Side-chain replacements in a nanobody against a CopG family protein

The target is a ribbon-helix-helix protein of the CopG family, from Bacillota.

Target sequence: MAGRPPKDDSRDKQYRVRLNDAEDDMLSYCSQQTGEAKSEIFRKALKAYYENAKYVKTALTDEEEEYEDYGLDHISLKRTISCPHCGAANNMDFEEDCDSSSEERQMGPEITYFFDWKDCECVACHKKFRVHGHISEYPMGAYNYEEINVEEE

Starting nanobody, numbered sequentially along the chain: QVQLQESGGGLVQPGSSLRLSCAASGFTFSKYVMHWVRQAPGKGPEWVSIISGDGSEKNYATSVKGRFSISRDNPSKTLYLQMNSLRPEDSAVYYCARINLRASRDLPPELRLYRGQGTQVTVSS

The two are predicted to dock like this:
């Protein structure tokens, strides 16, 4: 039986917010600097606050300080991969064997790291598995997105 | 608290040179890649140049390569941009920037950087 899919991105909630002059100046400044509508500034600010609030309550805040201690000129490619055979954690650093490509965009180069490790051996069960995909850095120094696929072989 | 303060902008004629400075405080300067970003009125921000933490690697936007030179002095926590052969299209507010570790990964790329208040460069005949 086919039904109409639910709308999952509908914006049917409204909140009224009073701003003082300084707050209005900040909103106008952000809108002018980014070229985005004020409503988009609010949505992005809400998302940023929500994500930061989550990170304050987790070890990710400590991990960000460790990132600073590394003095990295680019993002970390270290990942913990679950073995597809037994579920055990395997720590991998894709910087050890990857290719990269670069594309100049508005905020500078987007660096994409490609890897295809066909003979990974699980530290626990010693069975072989494949890990392949890519990780994107944009702007330089900032994580962008990734796709990591794990296969039994 | 991270602070970045740009200076050295001004009004100049085409073909002139300017040297921008950025004073950094509140973080271990030598460990961070530093950026120059510019924004002209009514336009989105545009990346200009990047320099590695130890100063050994540098890169430039195609539009400024060969004319601009980025440098840093880690002991004094200062970032520089030497701008030569300035053109009217180089007119913008120039910002130094560093990765914003507190930024959501879903934010637009320009908001993933922490930047100062900027310094105005105007190239006019």
């Amino acid at each position: 039986m086919a039904g109409r899919p639910p709308k999952d991105d509908s914006r049917d909630k409204q909140y009224r917010v009073r701003l003082n002059d300084a707050e209005d100046d900040m909103l106008s400044y952000c809108s002018q600097q980014t070229g985005e509508a004020k409503s988009e500034i609010f949505r992005k600010a809400l998302k940023a606050y929500y994500e930061n609030a989550k990170y304050v309550k987790t070890a990710l805040t400590d991990e960000e300080e460790e990132y600073e201690d590394y003095g990295l000129d680019h993002i970390s490619l270290k990942r913990t991969i679950s073995c597809p055979h037994c579920g055990a954690a395997n720590n991998m650093d894709f910087e050890e064997d990857c290719d990269s490509s670069s594309e100049e965009r508005q905020m500078g180069p987007e660096i994409t790291y490609f890897f295809d490790w066909k003979d990974c051996e699980c530290v626990a069960c010693h069975k072989k598995f494949r890990v392949h995909g890519h990780i994107s850095e944009y702007p330089m120094g900032a994580y962008n997105y990734e796709e990591i696929n794990v296969e039994e072989e | 608290q991270v602070q970045l303060q740009e200076s050295g902008g001004g009004l100049v004629q085409p073909g002139s040179s300017l040297r921008l400075s950025c004073a950094a405080s509140g973080f271990t300067f030598s460990k961070y890649v530093m950026h120059w970003v510019r924004q002209a009125p009514g336009k989105g921000p545009e990346w200009v140049s990047i320099i590695s933490g130890d100063g050994s690697e540098k890169n430039y936007a195609t539009s400024v390569k060969g004319r601009f030179s980025i440098s840093r002095d880690n002991p004094s926590k200062t970032l520089y941009l030497q701008m030569n052969s300035l053109r009217p299209e180089d007119s913008a507010v120039y910002y130094c920037a560093r990765i914003n570790l507190r930024a959501s990964r879903d934010l637009p790329p320009e908001l993933r950087l922490y930047r100062g208040q900027g310094t105005q460069v105007t190239v006019s005949s």

All structures and effects on binding described here come from computation rather than measurement.

The first candidate, V33L in CDR1, is predicted to improve binding. The binder's Val33 rests against target Asp73, and the longer leucine keeps that contact while also reaching Met140. Added hydrophobic contact with the methionine may explain the gain, although the pose also shifts. This candidate becomes the parent, the design on which further replacements are made and against which they are judged.

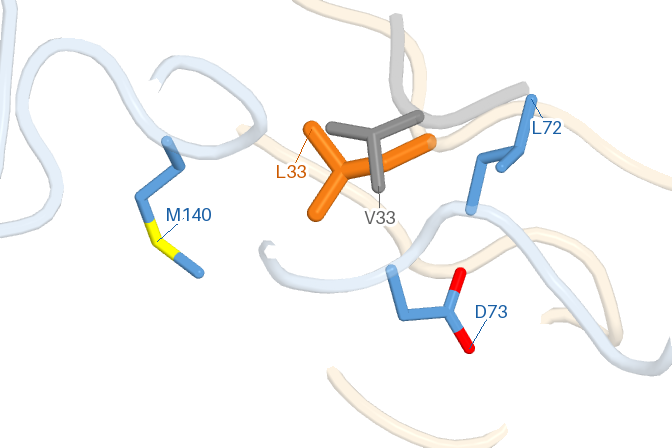
V33L beside target Leu72, Asp73 and Met140, with the old side chain gray, the new one orange and target residues blue. Only one of the repeated predictions is pictured each time, with dashes for its possible hydrogen bonds; the description keeps to bonds found in a majority of the models.

With I99P in CDR3, the modelled interaction gets stronger, and the replacement is kept. Isoleucine touches target Gly141 and Ala142, proline only Gly141. As the pose adjusts, binder Pro109 meets target Pro139, and binder Arg112 trades a hydrogen bond to the target's Tyr143 backbone for bonds to the Tyr138 backbone and Asn144. Framework contacts with target Glu104 are lost. Proline restricts the backbone, so the benefit may lie in how it positions the loop.

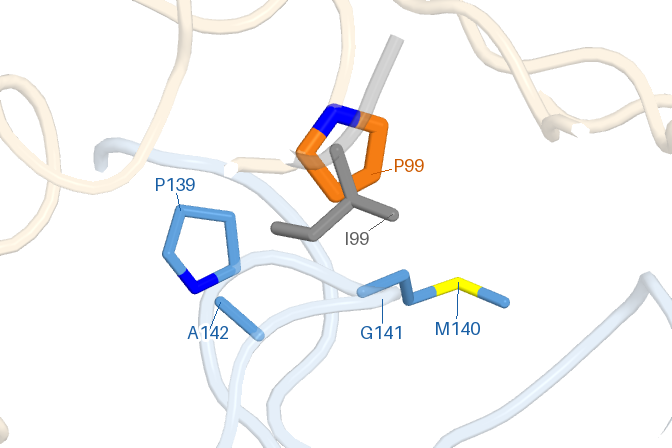
I99P with target Pro139, Met140, Gly141 and Ala142.

R112W, also in CDR3, is expected to reduce affinity sharply. Besides its hydrogen bonds, the parent's arginine lies against target Pro139 and Ala142. With tryptophan, the nanobody cannot be placed reliably on the target. A rigid indole probably cannot reproduce arginine's reach and hydrogen bonding, and the parent stays unchanged.

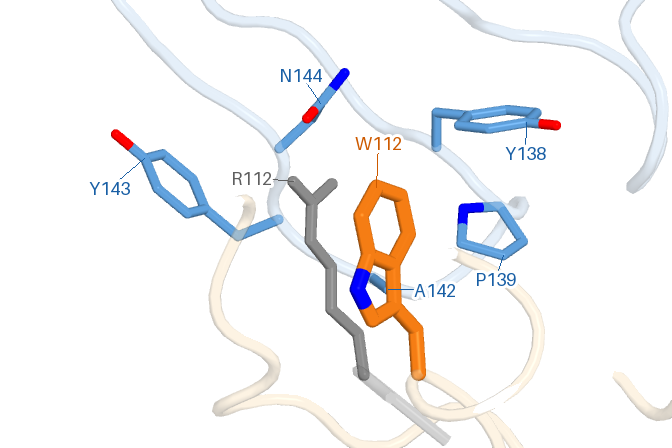
R112W with target Tyr138, Pro139, Ala142, Tyr143 and Asn144.

L33W in CDR1 is predicted to impair binding. Leucine contacts target Asp73, Met140 and Gly141 in the parent. Tryptophan loses Gly141 but adds a hydrogen bond to the Asp73 backbone, and further contacts appear elsewhere as the pose moves. The contacts do not readily explain the setback, though the ring may be too bulky here. Leucine stays.

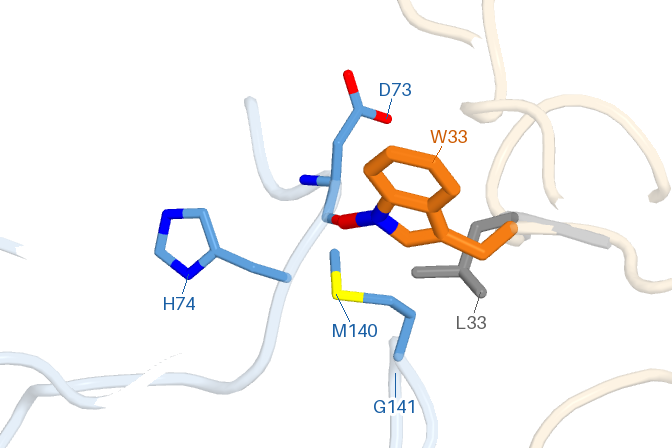
L33W near target Asp73, His74, Met140 and Gly141, with the old binder laid onto the new pose.

Combining R102T and R112T in CDR3 makes the modelled interaction far weaker, and neither is kept. Binder Arg102 only grazes target Asp62 and Glu63, whereas binder Arg112 hydrogen-bonds to target Tyr138 and Asn144. The candidate has no dependable bound arrangement. Given the R112W result, losing Arg112 is the likelier cause, but this pair cannot separate the effects.

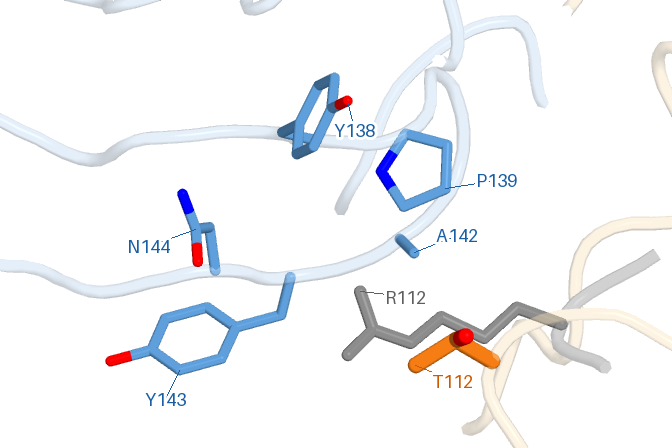
R112T with target Tyr138, Pro139, Ala142, Tyr143 and Asn144.

K31M in CDR1 leaves predicted binding about the same. The binder's lysine forms a salt bridge with target Glu68 and leans on Leu72, while methionine merely brushes Tyr70 and Leu72. An unfavorable approach of binder Asp54 to target Asp73 also disappears, perhaps offsetting the lost bridge. The parent keeps lysine.

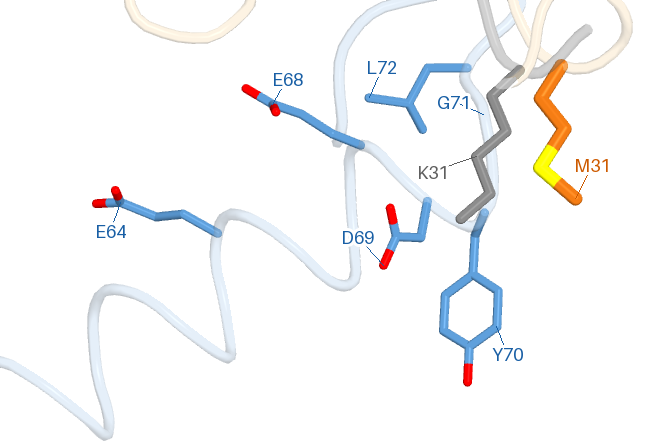
K31M with target residues including Glu68, Tyr70 and Leu72.

Together, L101P and R105P in CDR3 are expected to enhance affinity. Binder Leu101 contacts target Glu63 and Tyr67, with a backbone hydrogen bond to Glu63, whereas Pro101 has no lasting partner. Binder Pro105 loses arginine's hydrogen bond to target Tyr143 but still sits against Tyr143 and Asn144. Lost contacts do not explain a gain, but a stiffer loop might. Both replacements enter the parent, and neither can be credited alone.

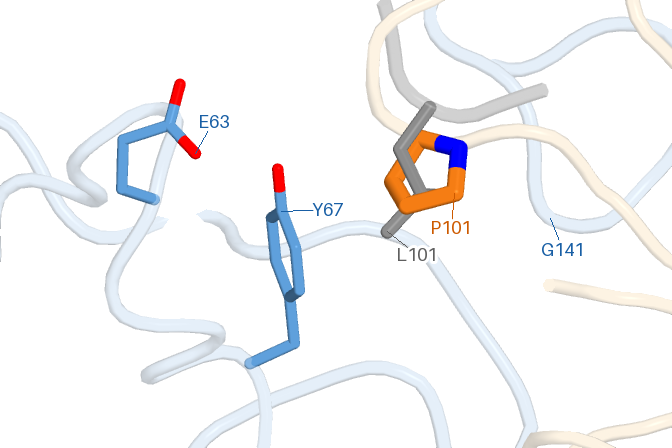
L101P with target Glu63, Tyr67 and Gly141.

Expected affinity hardly changes with R102A in CDR3. Arginine's contact with target Tyr67 gives way to a hydrogen bond from the alanine backbone to target Tyr55. This suggests that the long, charged side chain is dispensable here, but the replacement is not carried forward.

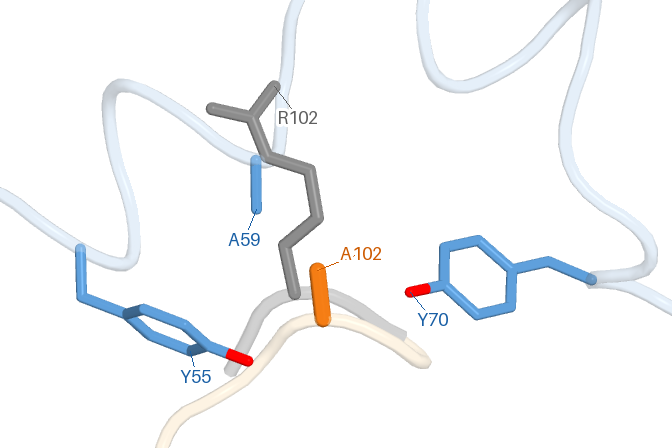
R102A near target Tyr55, Ala59 and Tyr70, with the old binder overlaid on the new pose.

The modelled interaction gets weaker with L113F in CDR3. Leucine rests on target Pro139, and phenylalanine touches Met107 as well. However, the pose shifts and binder Pro109 loses its own contact with target Pro139. The larger ring may gain its extra contact at a neighbor's expense, and leucine is retained.

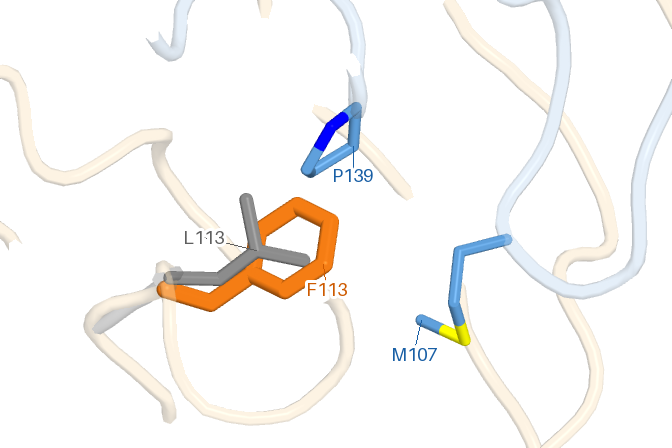
L113F near target Met107 and Pro139, with the old binder laid onto the new pose.

K31M, now made in the proline-rich parent, again has little predicted effect on binding. Here binder Lys31 lies against target Leu72, and their backbones share a hydrogen bond. Methionine instead meets target Tyr67 in a shifted pose. The exchange appears roughly even and is not adopted.

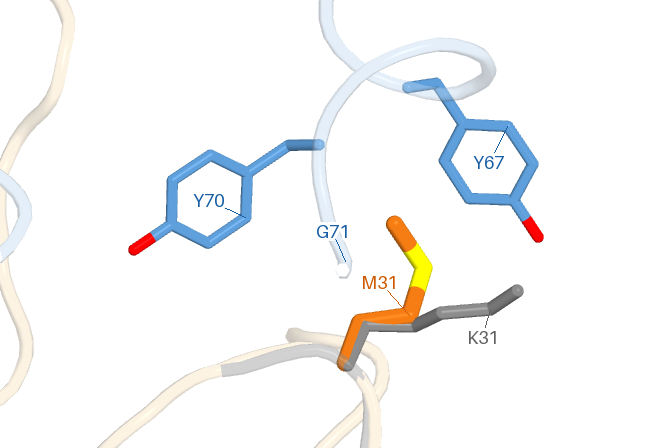
K31M near target Tyr67, Tyr70 and Gly71, with the old binder superimposed on the new pose.

I50F in CDR2 leaves the modelled interaction about as strong as before. Phenylalanine preserves isoleucine's contact with target Met140 and adds target Pro109, while binder Ser52 settles against target Asp73. There seems to be room for a ring but no clear reward, so isoleucine stays.

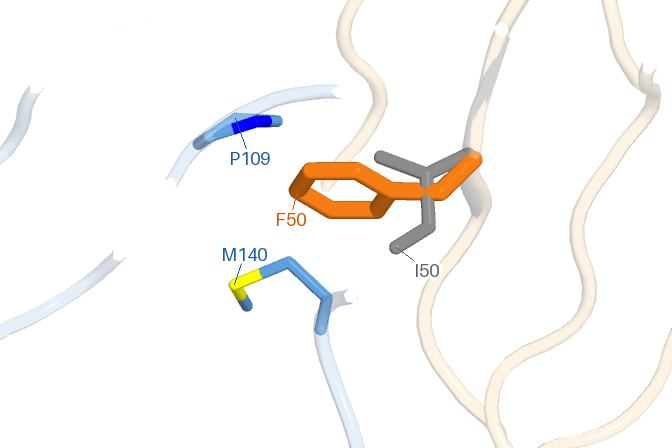
I50F near target Pro109 and Met140, with the old binder overlaid on the new pose.

The CDR1 pair T28K and Y32W is predicted to be neutral for binding. Binder position 28 has no consistent target contact with either side chain. Tryptophan sits more firmly on target Leu72 than tyrosine, which only skims Gly71 and Leu72, and binder Pro101 also reaches that leucine. The added packing brings no evident benefit, and the parent is unchanged.

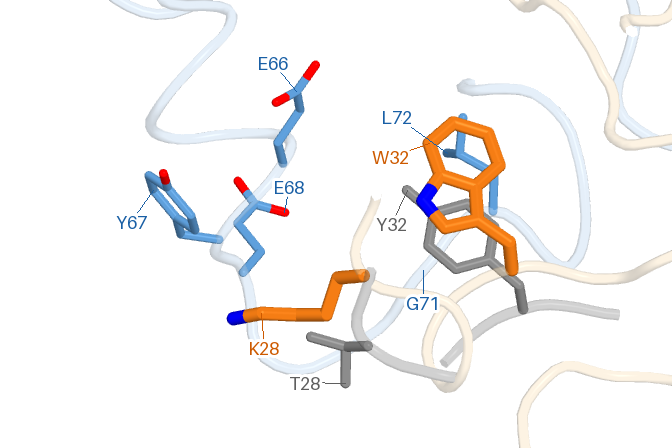
Y32W and T28K with target residues including Tyr67, Gly71 and Leu72.

With S52G in CDR2, expected affinity holds steady. Serine and glycine both make only glancing contact with target Asp73, so the hydroxyl probably contributes little. The parent retains serine.

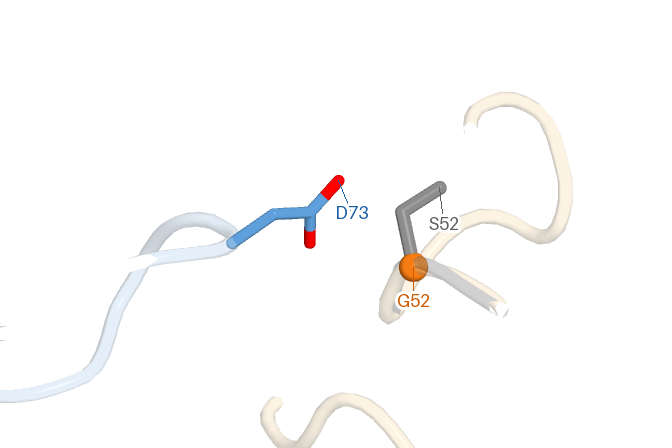
S52G near target Asp73, with the old binder laid onto the new pose.

P105Q with P109M, both in CDR3, is predicted to impair binding severely. Glutamine exchanges proline's contact with target Tyr143 for Tyr145 and adds a backbone hydrogen bond to Asn144. Methionine keeps the target partners of binder Pro109: Met107, Tyr138 and Pro139. Nearby, however, binder Glu110 loses target Met107, and binder Arg112 loses target Ala142. Removing the prolines may loosen the loop, though neither replacement can be blamed alone. Both prolines stay.

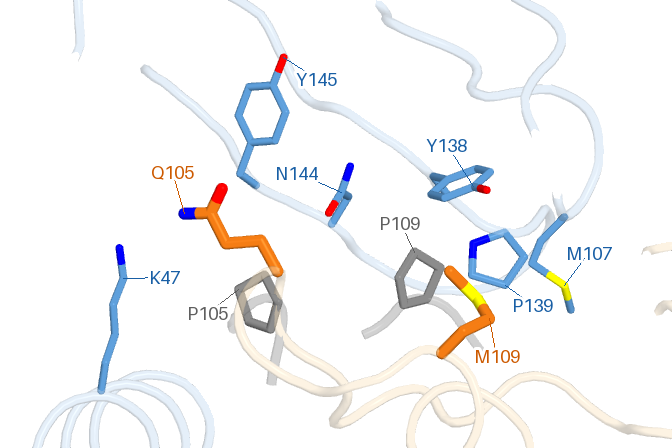
P109M and P105Q near target Met107, Tyr138, Pro139, Asn144 and Tyr145, with the old binder overlaid on the new pose.

P101I in CDR3 makes no appreciable difference to predicted binding and is not kept. Proline has no stable target contact, and isoleucine only brushes target Tyr67 and Gly141 as the pose moves. Proline therefore seems unnecessary at this position, which hints, without proof, that R105P mattered more in the earlier pair.

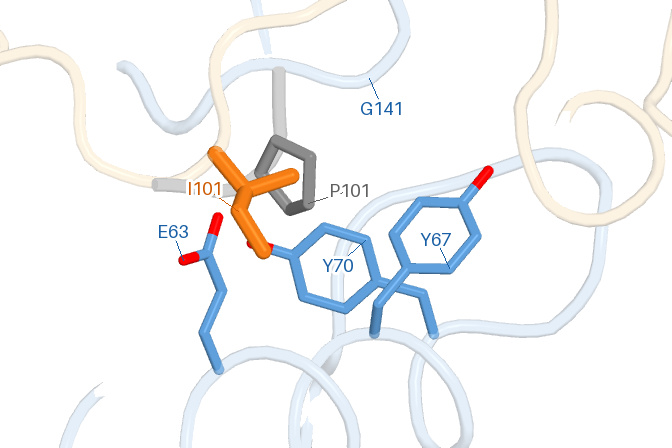
P101I with target Glu63, Tyr67, Tyr70 and Gly141.

Pairing K31M with H35Y in CDR1 leaves expected affinity much the same. Methionine again swaps target Leu72 for Tyr67. Tyrosine preserves histidine's hydrogen bond to the target's Met140 backbone but lies against Pro139 instead of Met140. The shifted pose adds hydrogen bonds to target Tyr70 and Glu104 and a salt bridge to Asp69, while binder Ile50 loses target Met140. Gains and losses may cancel, and the parent stands.

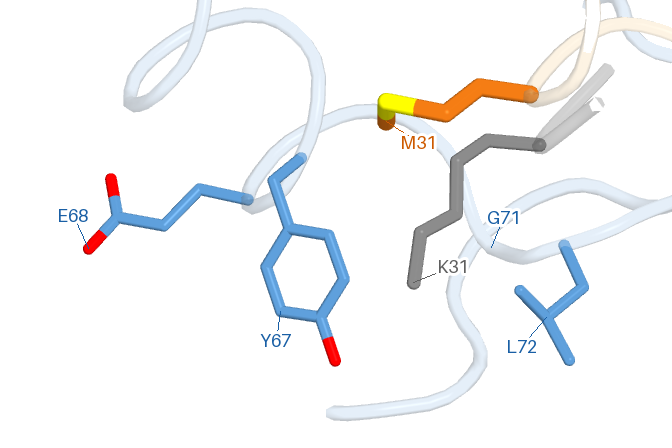
K31M with target Tyr67, Glu68, Gly71 and Leu72.

The best design in the series carries V33L, I99P, L101P and R105P. It is predicted to bind far more strongly than the starting nanobody, with moderate confidence in the modelled interface.

Final sequence: QVQLQESGGGLVQPGSSLRLSCAASGFTFSKYLMHWVRQAPGKGPEWVSIISGDGSEKNYATSVKGRFSISRDNPSKTLYLQMNSLRPEDSAVYYCARPNPRASPDLPPELRLYRGQGTQVTVSS

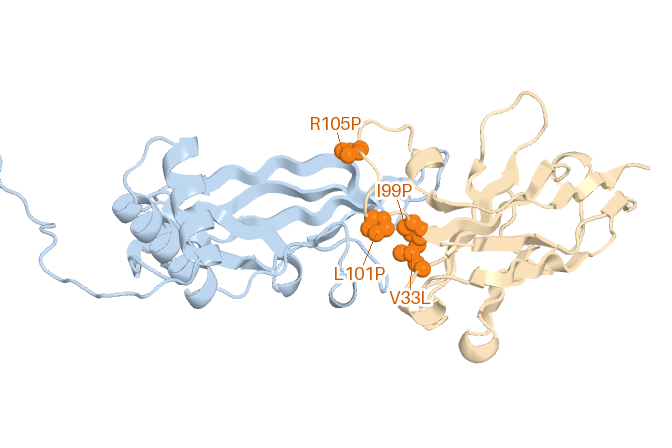
The whole final complex, with the target pale blue, the binder pale orange and side chains that differ from the start as orange spheres.

The predictions favor a binder that covers the target's stretch from Tyr138 to Asn144 and the neighboring Gln106 and Met107. In CDR3, they favor arginine at 112 for hydrogen bonds to target Tyr138 and Asn144, leucine at 113 against target Pro139, and prolines at 99, 105 and 109, although the last two are tested only in paired replacements. Around target Met140, they favor a medium-sized hydrophobic side chain at binder position 33, where leucine outperforms both valine and tryptophan, alongside a hydrogen-bond donor at 35 and a hydrophobic residue at 50. The binder's framework residues Val37, Pro45 and Trp47 cover the Gln106 and Met107 region, but no candidate tests them.

The predictions argue against replacing binder Arg112, placing bulky aromatics at 33 or 113, or removing Pro105 and Pro109 together. Binder positions 28, 31, 32, 52, 101 and 102 tolerate some variation with little modelled effect. Across the series, extra contacts alone are a poor guide to predicted affinity, and preserving the shape and hydrogen bonds of CDR3 appears to matter more.